Designing a minibinder for a Bacteroides HEAT repeat domain-containing protein

A phenylalanine on a surface loop is the most distinctive residue of this site on a HEAT repeat domain-containing protein from Bacteroides. The site also includes several arginines and a pair of helical threonines. All structures and outcomes here come from computer prediction, so real binding may differ.

Target: MENFNYNSVPFNYLHCLNPACSRSSNCLRHLAAQHVPAEVARIMAVNPANYPSEAERCIYFRSTEKQRYAWGISALFDNIPYKKAIYLKREIHDLYPRTTYYRILHQERGLSPAEQERISGLFTQIGIGEAPAFDRYTEEYEWDEQHTPKGCVAP

Starting binder, 90 residues: YEIVEIPLKEKKAKVKIIDDDDDGSNYGEDGPYDLLERFLTKLYRKTTDPKIIKDVERFFYLLEKVLDKDDKKAEKEAVKIIFKLLKKKQ

Predicted structure:
Amino acid sequence: MENFNYNSVPFNYLHCLNPACSRSSNCLRHLAAQHVPAEVARIMAVNPANYPSEAERCIYFRSTEKQRYAWGISALFDNIPYKKAIYLKREIHDLYPRTTYYRILHQERGLSPAEQERISGLFTQIGIGEAPAFDRYTEEYEWDEQHTPKGCVAP
Amino acid sequence: YEIVEIPLKEKKAKVKIIDDDDDGSNYGEDGPYDLLERFLTKLYRKTTDPKIIKDVERFFYLLEKVLDKDDKKAEKEAVKIIFKLLKKKQ
């Protein structure tokens, strides 16, 4: 809440302007709407005709709960036996298109908790008990609207 | 106000943007795509020109295809949109 970075809001993110919503203090769409800078001429918003009669059933609700994002995979393989590291590197390369892989490597695109867990699952699958060691971690709002994390834009 | 040169996928093109945040503190940590995305997002939010709105929306649609599946056709089209938008900033 302090130091909300509006630059992190996706360009097409639906804002919510419903002043009567009982969940507004915990809704990311409302939070974004509260922080629109003066120089922004246009926002995308939930159509008021679609405001739910019950806030608990709002299909647009997005929690303001921050998630721990990981950034960078430069040291991911440092303590892994060589043959296993080669396998893991190939499997991680196959998870992402080439451009996205480079953005992850250079800390331009973060890894959501779900993506971290997927990589951890690869480690476990080949018998590595240690958790993946990513380069750094931050607490980020979850901007992905499909429950499939795409990562965050670097702050 | 300078001409922006954007790196192509596998060929380097230099991108030079005057950063209004000054000091350039984020330049070394941000890749060229991050700087471009921030610039286009700011443009999208400030403009009321429907041609610019349409072009920026098309760009982000194409960018998703590049990021999701290395769509080379989408990447080339996205680059053309960038040059079109930069030409309008004269």
């Amino acid at each position: 809440m302090e130091n909300f970075n509006y630059n992190s809001v996706p360009f097409n993110y639906l804002h919510c302007l419903n002043p009567a919503c009982s969940r507004s203090s915990n809704c990311l769409r409302h939070l974004a709407a509260q922080h629109v800078p003066a120089e922004v001429a246009r926002i995308m918003a939930v159509n008021p005709a679609n405001y739910p009669s019950e806030a608990e059933r709002c299909i647009y609700f997005r929690s303001t709960e921050k998630q721990r994002y990981a950034w960078g995979i430069s040291a991911l393989f440092d303590n892994i036996p060589y043959k296993k590291a080669i396998y893991l590197k190939r499997e991680i390369h196959d998870l992402y298109p080439r451009t996205t892989y480079y953005r992850i490597l250079h800390q331009e695109r973060g890894l959501s908790p779900a993506e971290q867990e997927r990589i951890s699952g690869l480690f476990t699958q080949i018998g590595i008990g240690e958790a993946p060691a990513f380069d750094r971690y931050t607490e980020e709002y979850e901007w992905d609207e499909q429950h499939t994390p795409k990562g965050c834009v670097a702050p | 106000y300078e001409i922006v040169e954007i790196p192509l996928k596998e060929k380097k093109a230099k991108v030079k943007i005057i950063d209004d945040d000054d000091d350039g503190s984020n330049y070394g940590e941000d890749g060229p795509y991050d700087l471009l995305e921030r610039f286009l997002t700011k443009l999208y939010r400030k403009t009321t020109d429907p041609k610019i709105i349409k072009d920026v929306e098309r760009f982000f649609y194409l960018l998703e295809k590049v990021l999701d599946k290395d769509d080379k056709k989408a990447e080339k089209e996205a680059v053309k949109i960038i040059f079109k938008l930069l030409k309008k900033k004269q």

Each variant is built on the current lead, which is initially the starting binder, and compared with it. Changes are always in the binder.

1. With Arg45Gln in place, the binder is predicted to roughly match the current lead. Arg45, in helix 1, packs against the target's Tyr6 and Val40 and hydrogen bonds to the backbone of Val9. The shorter glutamine loses Tyr6 and Val9 but keeps Val40 and the backbone-to-backbone bonds to Ala41 and Arg42, which may be enough here. The change is not kept.

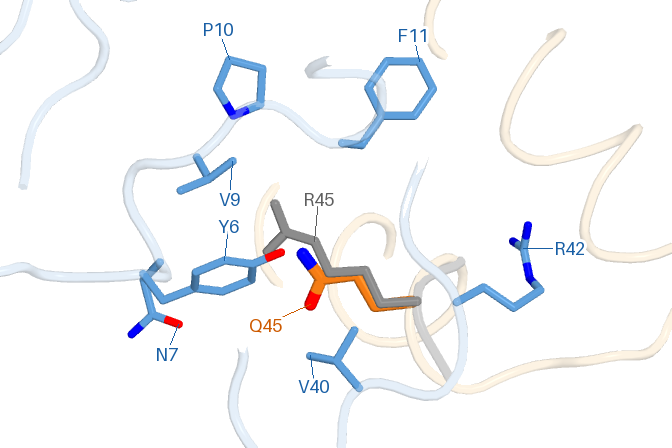
Arg45Gln near the target's Tyr6, Val9, Val40 and Arg42, with the old side chain gray, the new one orange and target residues blue. Throughout, dashed lines are the polar contacts of just the one model drawn; the text counts only contacts that most of the models share.

2. Leu67Tyr is expected to strengthen the complex. Both residues pack from helix 2 against the target's Thr99 and Arg103 and make a backbone hydrogen bond to Thr100. The pose shifts, and the binder's Glu37 loses its salt bridge to Arg103. No new contact explains the gain, though a broad ring with a polar tip may suit this polar patch better than leucine. This becomes the current lead.

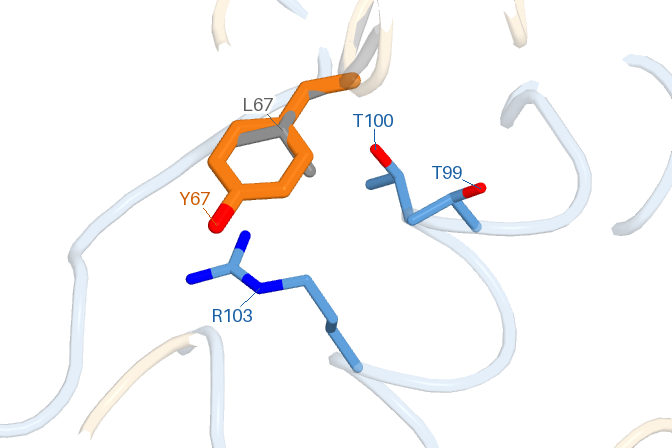
Leu67Tyr beside the target's Thr99, Thr100 and Arg103.

3. The Arg45Thr variant performs far worse than the current lead in the prediction, and no reliable pose emerges. In the lead, Arg45 reaches the target's Tyr6 and Val40 and the backbone of Val9 and Pro10. Threonine is probably too short for this, and unlike glutamine it is β-branched, which helices tolerate poorly. Arg45 stays.

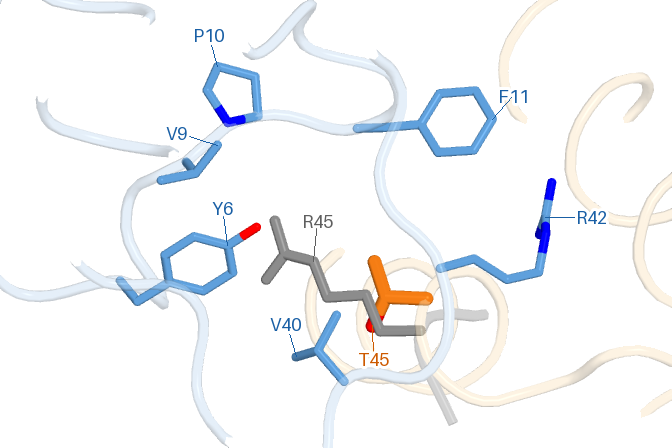
Arg45Thr with the target's Tyr6, Val9, Pro10 and Val40.

4. For Pro32Leu with Arg45Met, predicted affinity drops sharply, and the binder cannot be placed with confidence. Pro32, in a binder loop, only grazes the target's Glu108, but may shape that loop. Methionine is long, yet cannot donate arginine's hydrogen bonds to the target backbone. Either change could be responsible, and both are dropped.

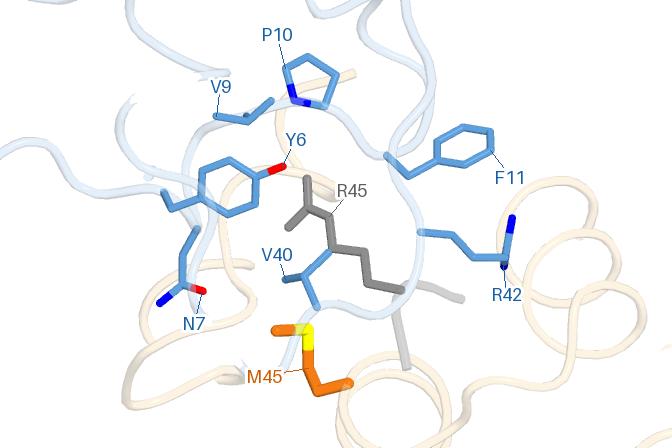
Arg45Met laid onto the earlier design's pose, near the target's Tyr6, Val9, Pro10 and Val40.

5. For the binder carrying Asp19Glu, modelled association is on par with the current lead. Neither acid makes lasting contact with the target from this loop position, and the charge is conserved. The pose shifts and the binder's Tyr27 leaves the target's His106, at no apparent cost. The lead is unchanged.

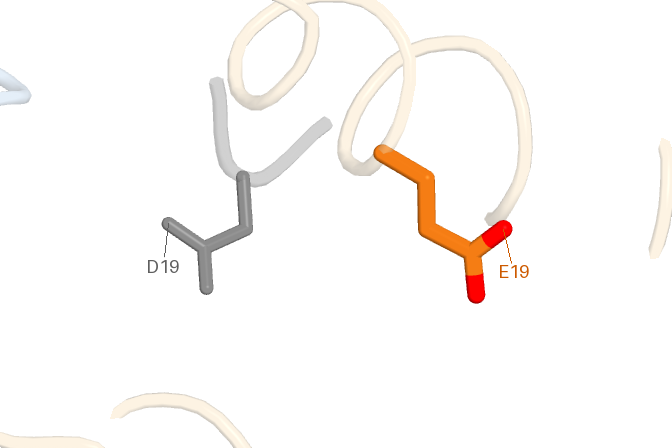
Asp19Glu, with the old binder laid onto the new pose and no target residue close enough to draw.

6. Asp34Ala and Tyr44Lys go in together, and the predicted grip loosens greatly, leaving no dependable pose. Both sit in helix 1. Asp34 has no stable target contact in this lead, whereas Tyr44 packs against the target's Phe11 and makes a backbone hydrogen bond to Arg42. Lysine would put a positive charge beside that arginine, a plausible cause that the pair cannot isolate. Neither is kept.

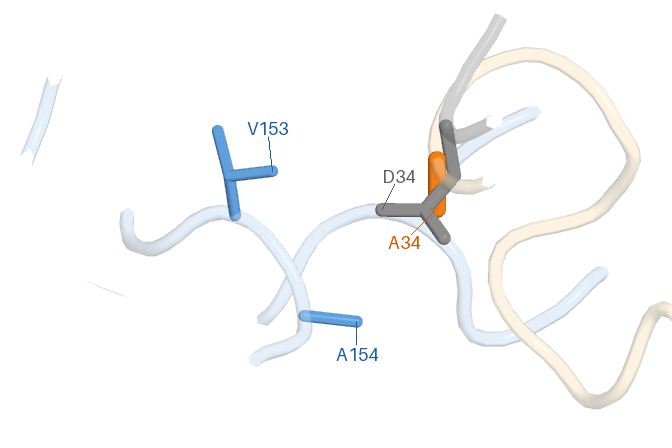
Asp34Ala laid onto the earlier design's pose, near the target's Val153 and Ala154.

7. With Asp19Leu and Tyr67Leu in place, the binder is predicted to underperform the current lead, and its placement is uncertain. Position 19 had no steady contact to lose, while the reversion at 67 removes the ring from the target's Thr99 and Arg103. The result agrees with variant 2, although a greasy leucine in an acidic loop may also hurt. Both are discarded.

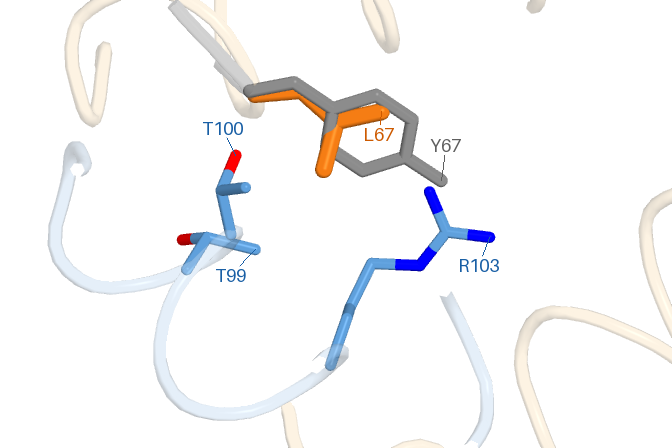
Tyr67Leu beside the target's Thr99, Thr100 and Arg103.

8. Ile53Gln with Tyr67Phe is expected to weaken the complex severely, and gives no trustworthy pose. Ile53, in helix 2, packs against the target's Arg42, and glutamine makes that surface polar. Phenylalanine keeps the ring at 67 but lacks the hydroxyl. Since they change together, this does not show that the hydroxyl is needed. The lead stands.

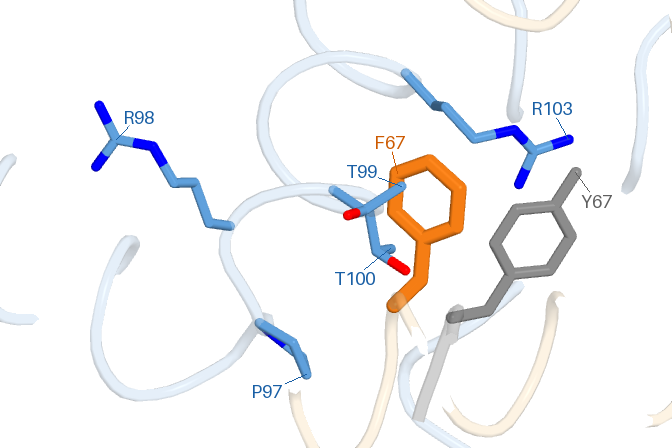
Tyr67Phe laid onto the earlier design's pose, near the target's Thr99, Thr100 and Arg103.

9. The Phe60His variant is predicted to perform better than the current lead. Both rings pack from helix 2 against the target's Phe11, but the pose shifts and the binder's Asp34 now packs against Arg103. The smaller, more polar ring may let the helices settle more comfortably against the target. His60 is carried forward.

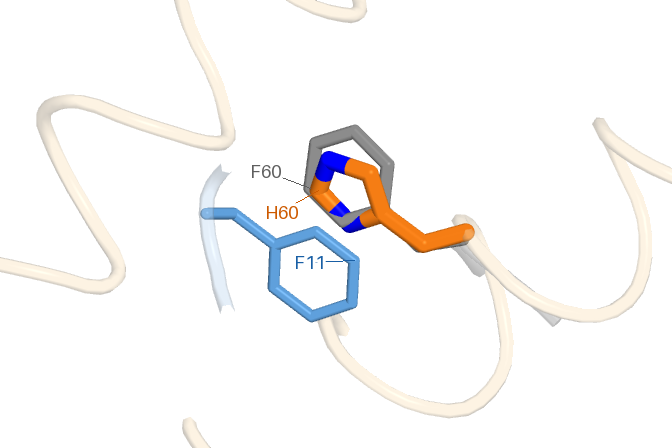
Phe60His against the target's Phe11.

10. For Arg38Lys with Glu57Phe, computed affinity falls steeply, and no convincing pose is found. Arg38, in helix 1, forms a salt bridge with the target's Glu108, while Glu57, in helix 2, just brushes Phe11. Lysine keeps the charge but has less reach and fewer hydrogen bond donors, and phenylalanine adds bulk. This variant cannot separate those effects, and it is dropped.

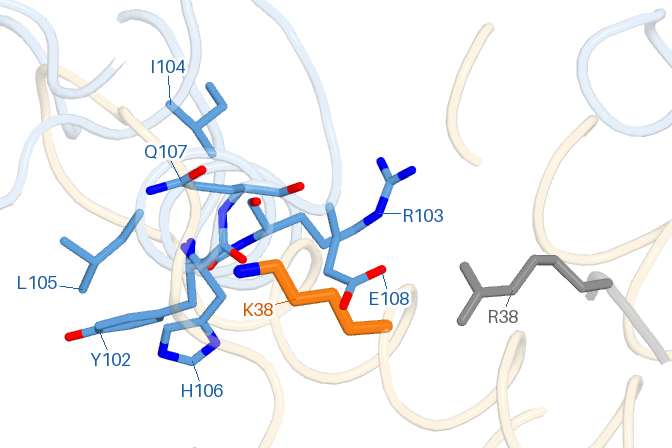
Arg38Lys laid onto the earlier design's pose, near the target's Arg103, His106 and Glu108.

11. For the binder carrying Asp34Gly and Glu57Gln, modelled association is less favorable than for the current lead. Asp34 had a salt bridge to the target's Arg103, despite lying near the like-charged Glu108. Glycine gives up that bridge and may destabilize the helix. Gln57 packs against the target's Phe11 and the binder's Gly31 gains a backbone bond to Glu108, but its Thr41 loses Phe11. Neither change is kept.

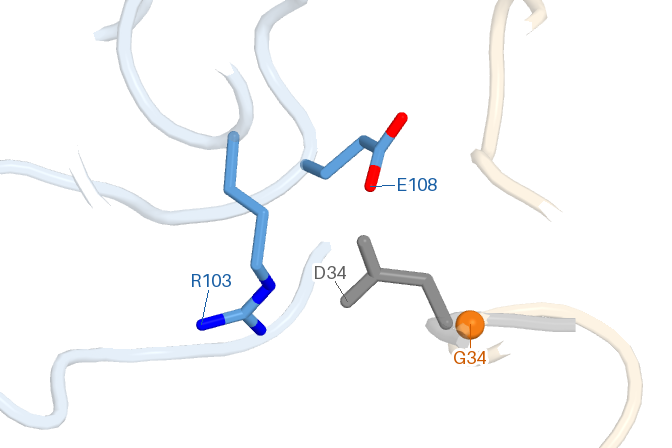
Asp34Gly near the target's Arg103 and Glu108.

12. Arg45Gln is made on this lead, and the predicted grip loosens. Glutamine keeps the target's Val40 but loses Tyr6 and the bonds to the Val9 and Pro10 backbone. In the shifted pose, the binder's Tyr44 gains a hydrogen bond to Asn12 while Thr41 comes off Phe11. The same change was neutral in variant 1, so its cost seems to depend on the surrounding interface. Arg45 stays.

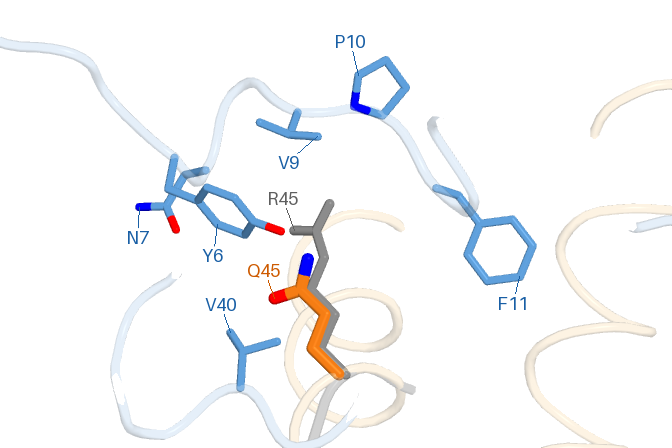
Arg45Gln with the target's Tyr6, Val9, Pro10 and Val40.

13. With Tyr44Ala in place, the binder is predicted to fall behind the current lead. Tyrosine's packing against the target's Phe11 and its backbone bond to Arg42 both disappear, and the binder adopts a different pose. A methyl group is probably too little to hold this part of the site. The change is rejected.

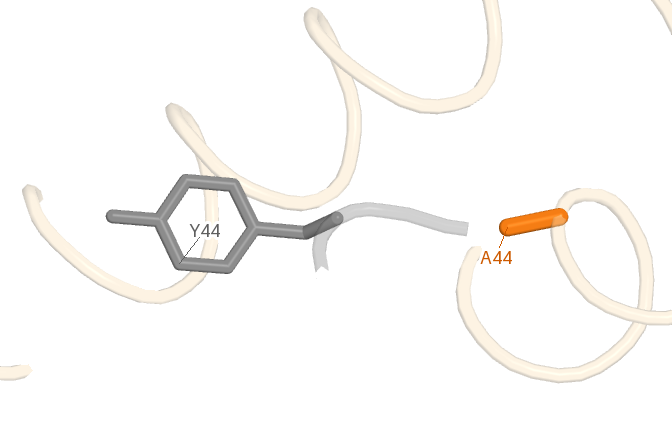
Tyr44Ala, with the old binder laid onto the new pose and no target residue close enough to draw.

14. Gly31Arg with Tyr44Asp is expected to strengthen the complex. Loop position 31 has no lasting target contact before or after. Asp44 keeps the Phe11 packing and the backbone bond to Arg42, and adds a salt bridge to that target arginine. As the pose shifts, the binder's Gly24 and Tyr27 engage Arg98, and Val56 meets Phe11. Charge pairing is an attractive explanation that also fits the lysine and alanine results, but Arg31 may contribute. Both enter the current lead.

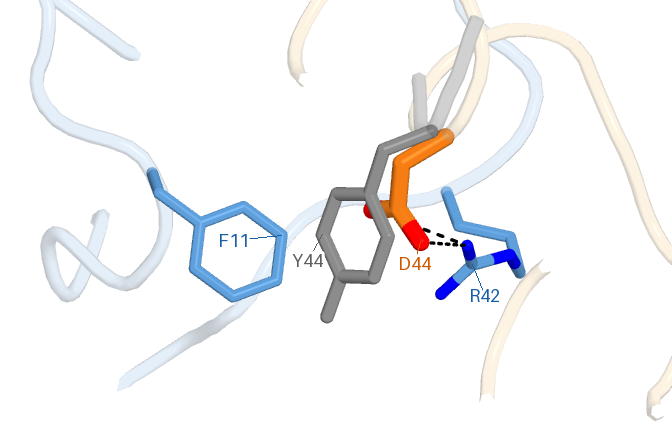
Tyr44Asp beside the target's Phe11 and Arg42.

15. The variant with Val4Asn and Ala78Met performs better than the current lead in the prediction. Neither position, one in the N-terminal loop and the other in helix 3, touches the target consistently before or after. The binder's Tyr27 gains packing on Thr99, while Gly24, Arg38 and Glu64 lose polar links to the target's Arg98, Ala154 and Lys150, respectively. The contacts do not account for the gain. Both changes are carried forward.

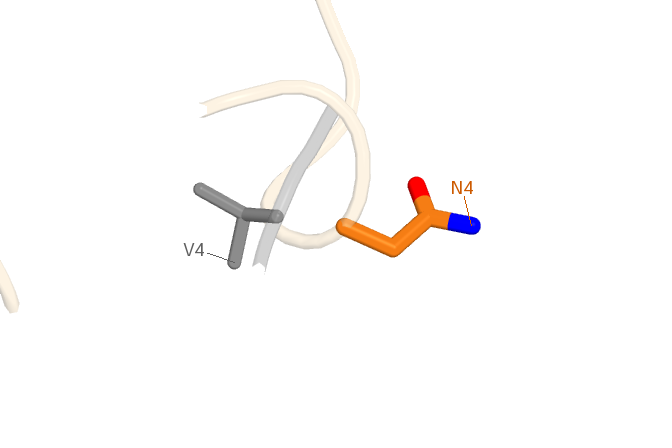
Val4Asn, with no target residue close enough to draw.

16. For Thr41Phe, predicted affinity is badly compromised. Both residues pack from helix 1 against the target's Phe11, but the pose shifts and the binder's Tyr27 loses its hold on Arg98 and Thr99. New contacts from the binder's Asp34 to Glu108 and Arg38 to Ala154 do not compensate. The large ring probably pushes the binder out of its preferred position. Thr41 stays.

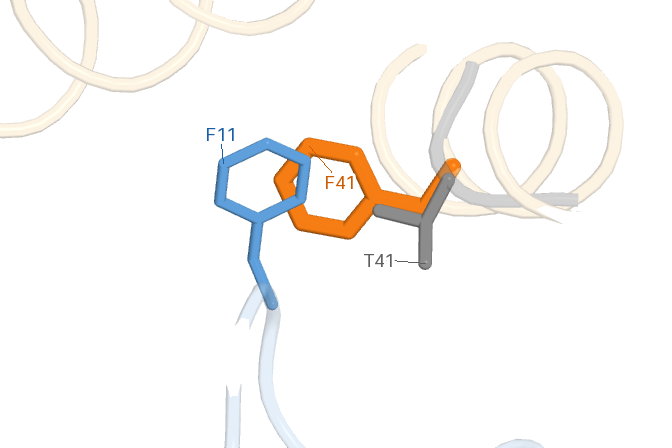
Thr41Phe against the target's Phe11.

17. For the binder carrying Asp34Ser and Arg45Gln, computed association is weaker than for the current lead. Serine trades the salt bridge with the target's Arg103 for a hydrogen bond to Glu108, removing a like-charge pairing. Glutamine again loses Tyr6, Val9 and Pro10. Arg45Gln alone hurt in variant 12, so serine's own effect is unclear. Both are dropped.

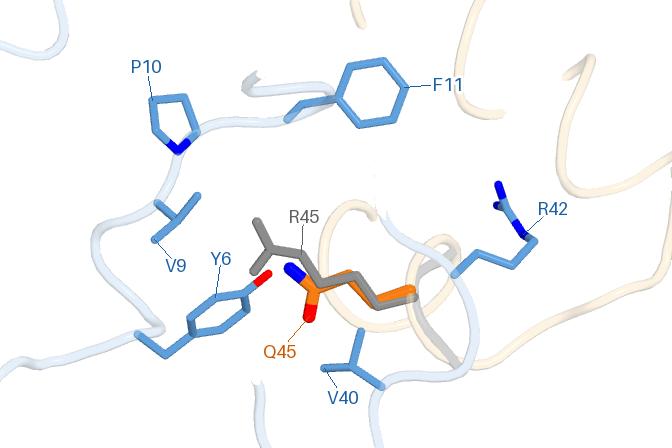
Arg45Gln near the target's Tyr6, Val9, Pro10 and Val40.

18. Glu57Phe goes in alone, and the predicted grip stays about the same. Both side chains pack against the target's Phe11, and the ring brings no evident benefit. This points toward Arg38Lys as the trouble in variant 10, though the lead has changed since then. Glu57 stays.

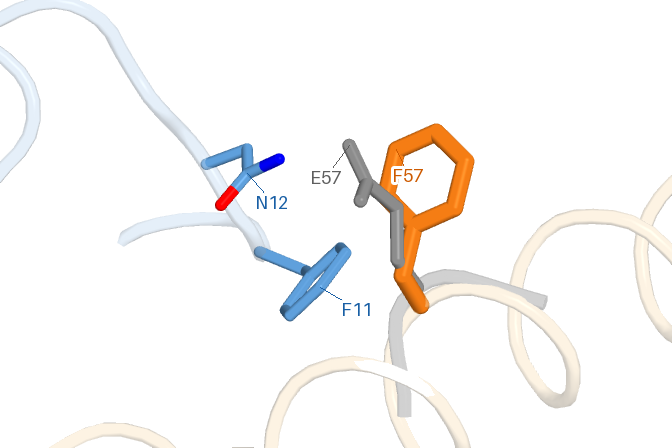
Glu57Phe near the target's Phe11 and Asn12.

The best design overall is variant 15, which carries Val4Asn, Gly31Arg, Tyr44Asp, Phe60His, Leu67Tyr and Ala78Met. It is predicted to bind far better than the starting binder, with a confidently modelled interface.

Final binder: YEINEIPLKEKKAKVKIIDDDDDGSNYGEDRPYDLLERFLTKLDRKTTDPKIIKDVERFHYLLEKVYDKDDKKAEKEMVKIIFKLLKKKQ

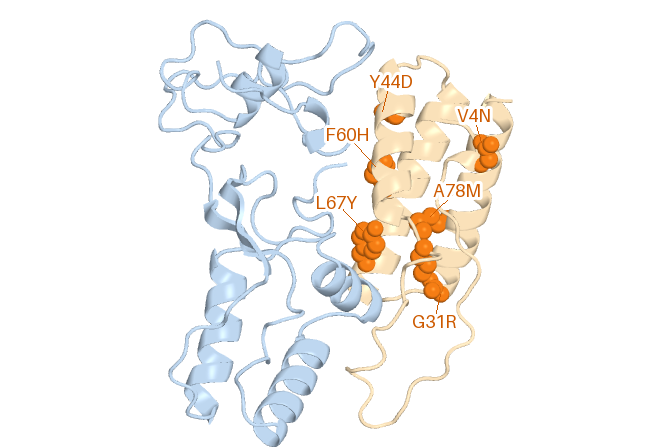
The final complex, with the target pale blue, the binder pale orange and side chains that differ from the start as orange spheres.

The predictions favor a binder that holds two patches. At the first, the target's Phe11 is surrounded by the binder's Thr41, Asp44, Val56, Glu57 and His60. Modest side chains suit it: histidine beats phenylalanine at 60, and phenylalanine is costly at 41 and adds nothing at 57. Next door, the target's Arg42 pairs with an acid at 44 and packs against Ile53. Position 45 favors arginine, which reaches Tyr6 and bonds to the Val9 and Pro10 backbone, while Arg38 bonds to the backbone of Asn7 and Val9.

At the second patch, from the target's Pro97 to Arg103, the predictions favor tyrosine over leucine at 67, with Asp34 paired to Arg103. The binder's Tyr27 and Asp70 also hold Arg98 and Thr99, though neither was varied.

The clearest things to avoid are bulk at 41, alanine at 44 and shorter replacements for Arg45. Lysine at 38 or 44, glutamine at 53 and loss of Asp34 also look unfavorable, but each was seen only alongside another change.